Engineer: The target is phosphoribosylformylglycinamidine synthase subunit PurS, from bacteria, and the binder is a 90-residue minibinder.
Target sequence: MRVTVLVRPKEGILDPQGEAVQGSLRKLGFAVGGARVGRLVDLEVEASSEQDARDQAERMCQELLANPLIESFEVEVEVEVEVEGGGA
Starting binder sequence: SKKEKRRKKMRSIFEFLLFEIFKGLKSGKTIMKILQELYEKYGDDEDFMIVYVFVNSFKVELAQVRDSYEEFLEKNKSVIEEFDEFLKQQ
Every structure and every stronger-or-weaker call below is a computed estimate of interface quality, with no experiment behind it.

Engineer: Trial 1 makes three changes to the starting binder: Y39->I on helix 2, and Y52->S and S57->N on helix 3. How does it do?

Analyst: It scores below the starting design, which stays the best design so far. The binder's Y52 hydrogen-bonds to the target's N67 and packs against its I70; S52 keeps neither contact. The other two positions hold up better: I39 still packs on the target's L69 and adds I70, and N57 keeps its backbone hydrogen bond to R39. The likeliest reason is that serine is too small to replace tyrosine's ring, though the three changes were only tested together.

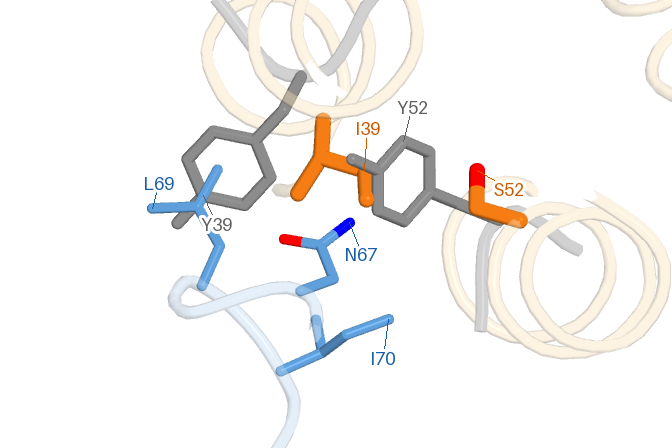
Close-up of Y39->I and Y52->S near target residues N67, L69 and I70, with the old side chains gray, the new ones orange and the target blue. Each close-up shows one of several predicted models, with close polar atoms joined by dashes; the discussion ignores those that don't recur across predictions.

Engineer: Trial 2 goes back to the starting design and changes V53->F, K59->V and E61->Q on helix 3, plus Q90->N in the end loop. What happens?

Analyst: Predicted binding is far weaker, so nothing carries forward. The model reaches no trustworthy complex, which means the new contacts can't be read. The old ones can: V53 packs on the target's P16, K59 pairs with E71 and packs on L65 and A66, and E61 pairs with R39. Q90 touches nothing. Two of the changes remove a charge that faces an opposite charge on the target, a plausible cause, but V53->F may contribute too.

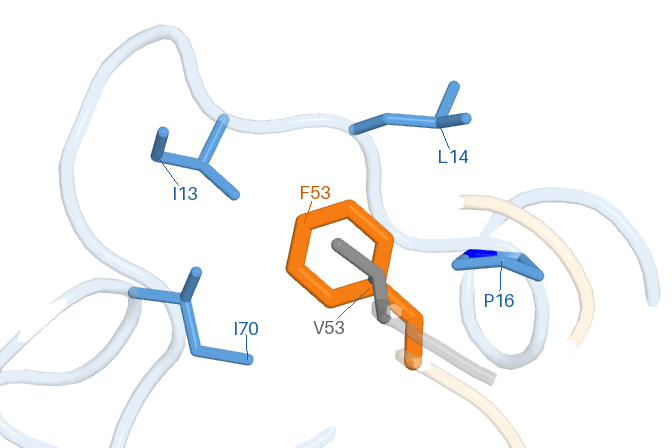
Close-up of V53->F near target residues I13, L14, P16 and I70.

Engineer: Trial 3 has two helix 3 changes, N56->V and K59->R. The second keeps the positive charge. Does that help?

Analyst: Not enough to rescue the pair, which is predicted to be highly damaging. Again there is no reliable pose. In the best design so far, still the starting one, N56 hydrogen-bonds to the target's N67 and E71 and packs on I70. Valine can pack, but its side chain can't hydrogen-bond, so that loss is the simpler suspect. Whether R59 does harm of its own is left open.

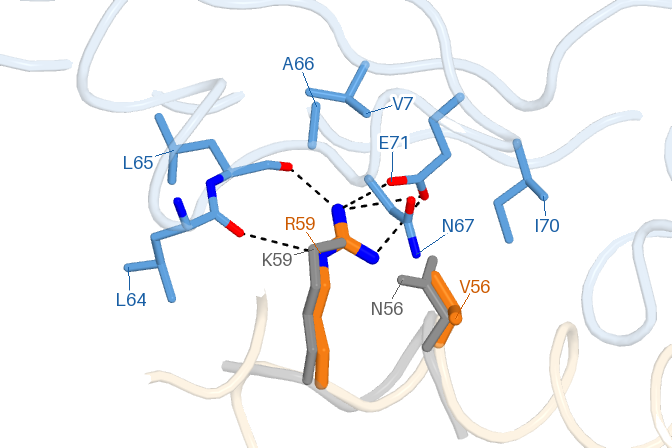
Close-up of K59->R and N56->V near target residues V7, L64, L65, A66, N67, I70 and E71.

Engineer: Trial 4 combines K23->N on helix 1, V53->A and N56->A on helix 3, and V79->I on helix 4. And this one?

Analyst: It is expected to be a much weaker binder than the best design so far, and it is dropped. K23 and V79 have no steady contact with the target, so attention falls on the other two. Alanine at 53 offers less surface to P16, and alanine at 56 can't make the side-chain hydrogen bonds to N67 and E71. Either loss could matter; with no confident complex, the trial can't separate them.

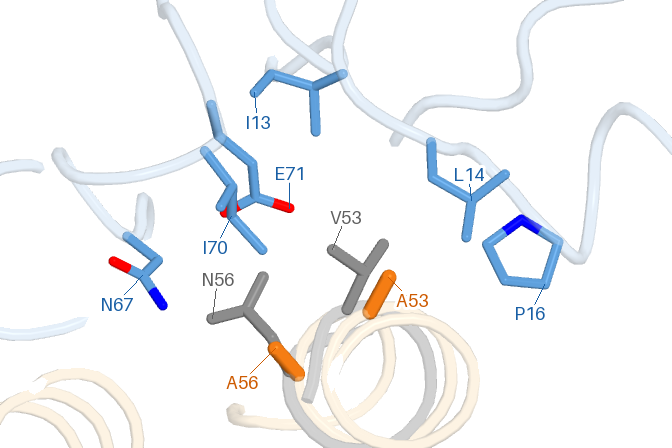
Close-up of V53->A and N56->A near target residues I13, L14, P16, N67, I70 and E71.

Engineer: Trial 5 turns to helix 2 with M32->Y and Y39->N, and adds F58->M on helix 3. Where does it land?

Analyst: Far below the best design so far. M32 packs on the target's L64, A66 and N67, and Y39 packs on L69, while F58 makes no steady contact. Asparagine is smaller and more polar than tyrosine, so it probably suits L69 poorly. Tyrosine at 32 is bulkier than methionine and may not fit either, but the prediction gives no dependable pose to check.

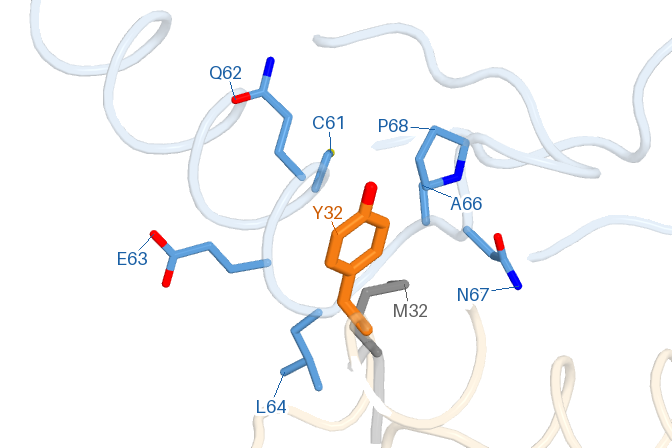
Close-up of M32->Y near target residues C61, Q62, E63, L64, A66, N67 and P68.

Engineer: Trial 6 puts two acids on helix 3: V53->D and N56->D. What is the effect?

Analyst: Severely damaging, by prediction, and the starting design remains the best so far. V53 sits against P16, where a charged side chain is a poor swap for a greasy one. N56 lies beside the target's E71, so D56 would bring one negative charge up to another. That repulsion is a reasonable inference, not something seen, since no confident complex forms.

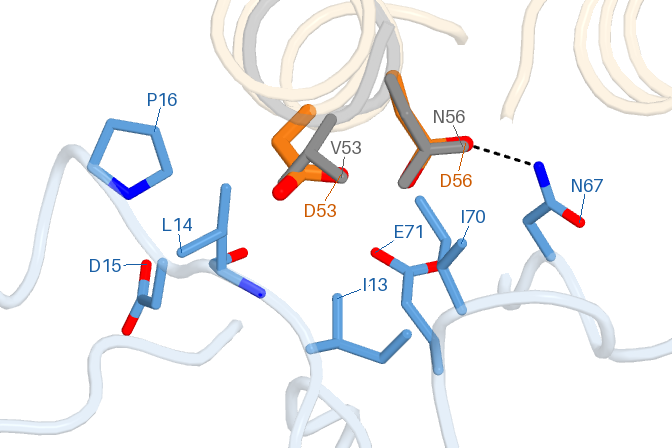
Close-up of N56->D and V53->D near target residues I13, L14, D15, P16, N67, I70 and E71.

Engineer: Trial 7 changes S12->E on helix 1, with V55->I and F58->N on helix 3. Any difference?

Analyst: Practically none: the changes are predicted to be tolerated, and the trial scores level with the best design so far, which is kept. None of the three positions has a steady target contact before or after. That fits the flat result, since the side chains that meet the target are untouched.

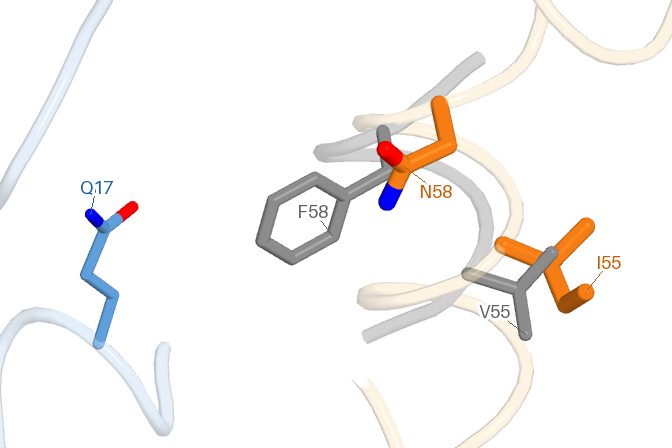
Close-up of F58->N and V55->I near target residue Q17.

Engineer: Trial 8 makes four changes: M10->L on helix 1, Q36->M on helix 2, F58->L on helix 3 and F86->Y on helix 4. Is the set an improvement or a setback?

Analyst: An improvement. It scores above the starting design and becomes the best design so far, so all four changes carry forward. Q36 packs on the target's L69; M36 packs on both P68 and L69. Methionine is the less polar of the two, which probably suits that greasy pair. Y86 still packs on P16, L58 only grazes R39, and L10 touches nothing. The credit belongs to the set, as no change was tried alone.

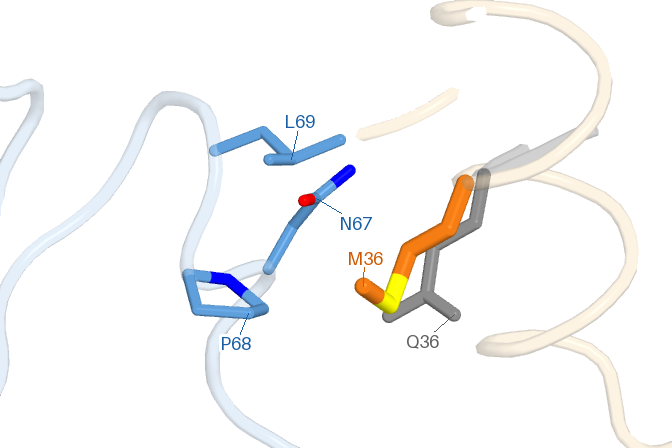
Close-up of Q36->M near target residues N67, P68 and L69.

Engineer: Trial 9 builds on that with M36->W on helix 2, and V53->L and N56->R on helix 3. How does it compare?

Analyst: Predicted binding is much weaker, and the trial 8 design stands. Before the changes, M36 covers P68 and L69, V53 packs on L14 and P16, and N56 bonds to N67 and E71. All three replacements are larger, so crowding is a fair guess, but the model finds no confident arrangement that would show it.

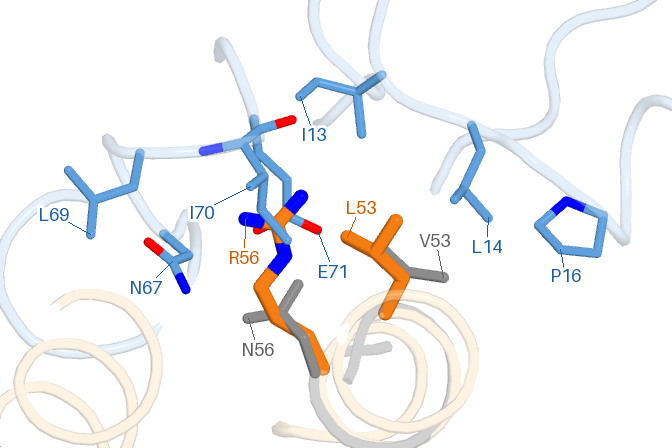
Close-up of N56->R and V53->L, laid onto the earlier design's pose, near target residues I13, L14, P16, N67, L69, I70 and E71.

Engineer: Trial 10 has M49->F and Y52->H, both on helix 3. What does the prediction say?

Analyst: That the pair is badly damaging; it isn't kept. M49 makes only marginal contact with the target's L14 and I70. Y52 does more, bonding to N67 and packing on I70. Histidine's ring is smaller and more polar than tyrosine's, so it may cover I70 less well. That makes Y52->H the more likely problem, though this trial doesn't prove it.

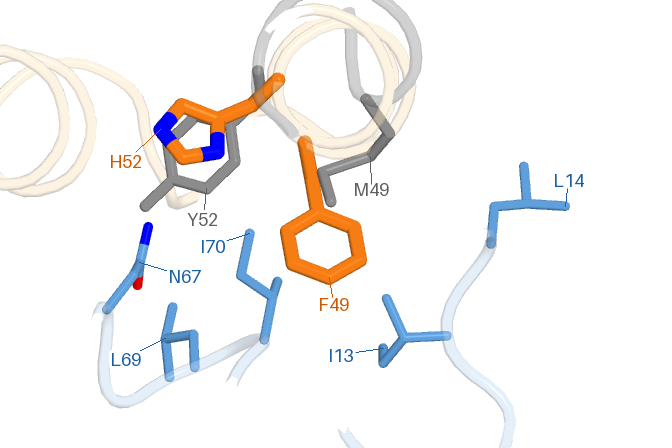
Close-up of Y52->H and M49->F near target residues I13, L14, N67, L69 and I70.

Engineer: Trial 11 places two histidines, M32->H on helix 2 and K59->H on helix 3, along with L58->I. Do they find partners?

Analyst: They do, yet the trial scores far below the best design so far. H32 still packs on E63 and L64 and bonds to the backbone of A66, but loses its packing on A66 and N67. H59 bonds to the backbone of L64, while K59's salt bridge with E71 and its contacts with L65 and A66 disappear. Losing that charge pairing is the likeliest cause, since histidine is mostly uncharged at neutral pH.

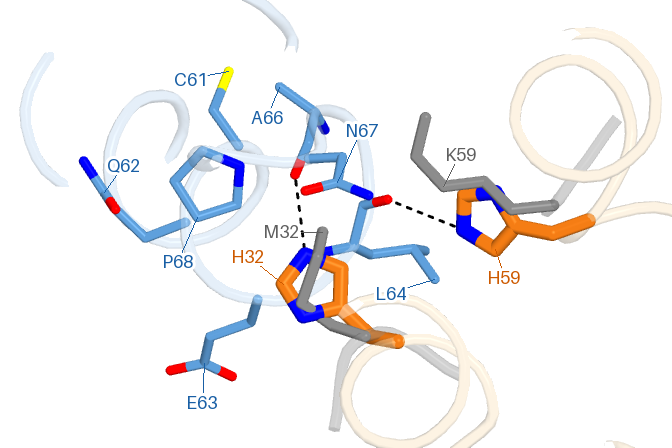
Close-up of M32->H and K59->H near target residues C61, Q62, E63, L64, A66, N67 and P68.

Engineer: Trial 12 tries M32->T on helix 2, with V53->W and K59->M on helix 3. Does the extra bulk at 53 pay off?

Analyst: Not in this company: the trial is expected to be a far weaker binder. W53 does gain ground, reaching P9, I13, L14, P16 and I70. M59 packs on L65, A66 and N67 but gives up the salt bridge with E71. Elsewhere, S57 loses its backbone bond to R39 and M36 loses P68. Greasy contact at 59 apparently doesn't make up for the missing charge, although T32 and W53 may share the blame.

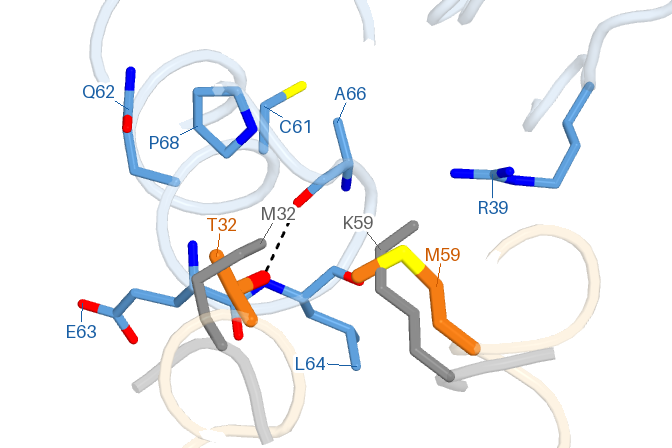
Close-up of M32->T and K59->M near target residues R39, C61, Q62, E63, L64, A66 and P68.

Engineer: Trial 13 changes M36->W on helix 2 and V53->T, K59->M and V60->M on helix 3. Result?

Analyst: Far below the best design so far, which is still the one from trial 8. K59->M again removes the partner of the target's E71, and threonine is more polar than the valine that packs on L14 and P16. V60 had packed on L64. With four changes and no reliable pose, the fault can't be pinned to one of them.

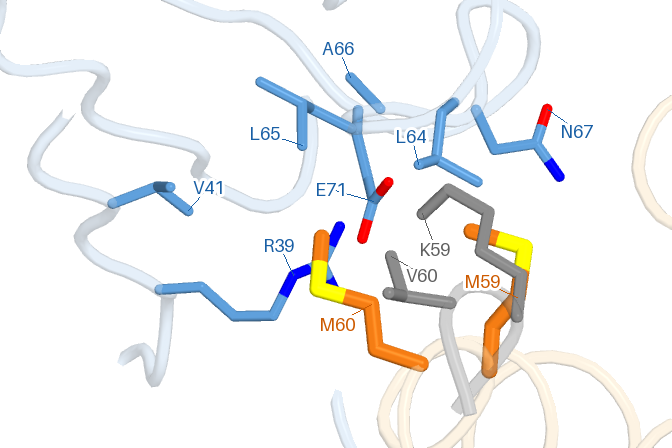
Close-up of K59->M and V60->M near target residues R39, V41, L64, L65, A66, N67 and E71.

Engineer: Trial 14 is a pair: K5->E on helix 1 and M32->V on helix 2. Which way does it go?

Analyst: Up. Predicted binding is stronger, and both changes join the best design so far. The contacts don't really explain it. V32 keeps E63 and L64 and picks up Q62, but gives up A66 and N67, while neighbouring I31 now packs on L64. Position 5 doesn't touch the target with either residue.

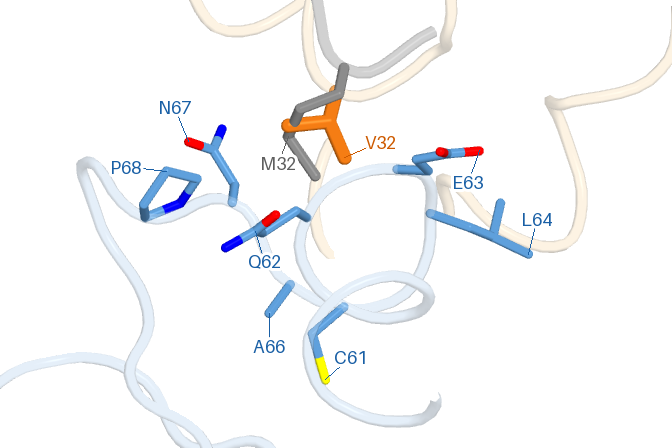
Close-up of M32->V near target residues C61, Q62, E63, L64, A66, N67 and P68.

Engineer: Trial 15 reverses one of those with V32->M, and adds M49->F and V60->F on helix 3. Better or worse?

Analyst: Better: it scores above the trial 14 design and replaces it. M32 packs on A66 and N67 again, F49 packs on I70, and F60 covers R39 and L65 where V60 had L64. V53 also reaches I13, F54 reaches P16, and S57 bonds to Q17. A few contacts go, including K59's packing on L65. Larger greasy side chains probably help here, but the three changes share the credit. F49 also appeared in trial 10, so it isn't harmful in every setting.

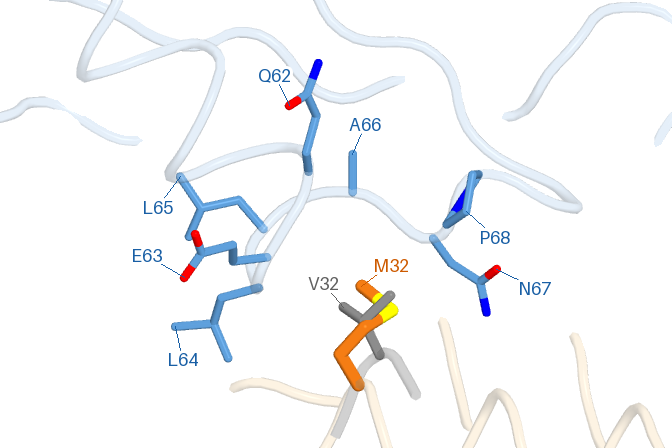
Close-up of V32->M near target residues Q62, E63, L64, L65, A66, N67 and P68.

Engineer: Trial 16 makes two acidic changes on helix 3, S57->E and F60->D. What becomes of them?

Analyst: They are predicted to be strongly damaging, and the trial 15 design is kept. S57 bonds to Q17 and, through its backbone, to R39; F60 packs on R39 and L65. Aspartate is small and charged, so it likely can't replace phenylalanine against L65. The part played by E57 is unclear, as no confident complex results.

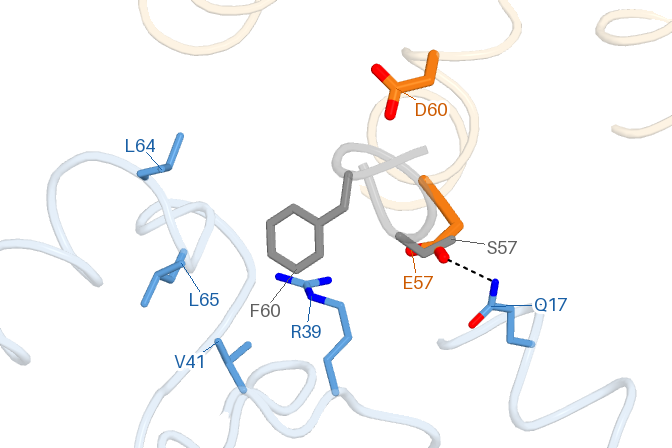
Close-up of S57->E and F60->D near target residues Q17, R39, V41, L64 and L65.

Engineer: So which design finishes as the best?

Analyst: The one from trial 15, predicted to bind far more strongly than the start. It differs by K5->E, M10->L, Q36->M, M49->F, F58->L, V60->F and F86->Y.
Final binder sequence: SKKEERRKKLRSIFEFLLFEIFKGLKSGKTIMKILMELYEKYGDDEDFFIVYVFVNSLKFELAQVRDSYEEFLEKNKSVIEEFDEYLKQQ

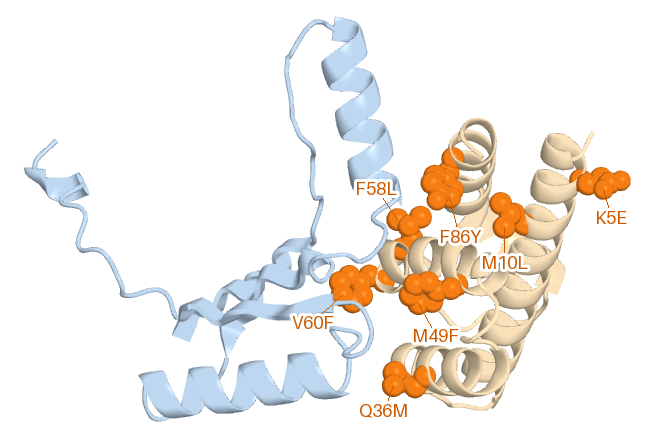
The whole final complex, with the target pale blue, the binder pale orange and the side chains that differ from the start shown as orange spheres.

Engineer: What does this target want from a binder?

Analyst: The predictions favor greasy side chains on helices 2 and 3 against the target's loops, with a few exact polar partners among them. Every trial mixed changes, so these lessons are leanings.

At 32, methionine and valine both appear in improved designs, while tyrosine, histidine and threonine appear only in failures. At 36, methionine suits P68 and L69; tryptophan fails twice, in mixed company. Tyrosine is the safest choice at 39 and 52, and phenylalanine looks good at 49 and 60. Valine at 53 is best left alone, since all six replacements sit in trials that fall far short.

Among the polar positions, keep N56 for N67 and E71, K59 for E71, and E61 for R39. No replacement at any of them comes through well, not even arginine at 59, though that was tested only alongside N56->V. Serine is the best choice seen at 57. Position 58 barely meets the target and accepts asparagine or leucine.

Above all, avoid placing acids at 53, 56 or 60, and avoid trading K59's charge for extra greasy contact.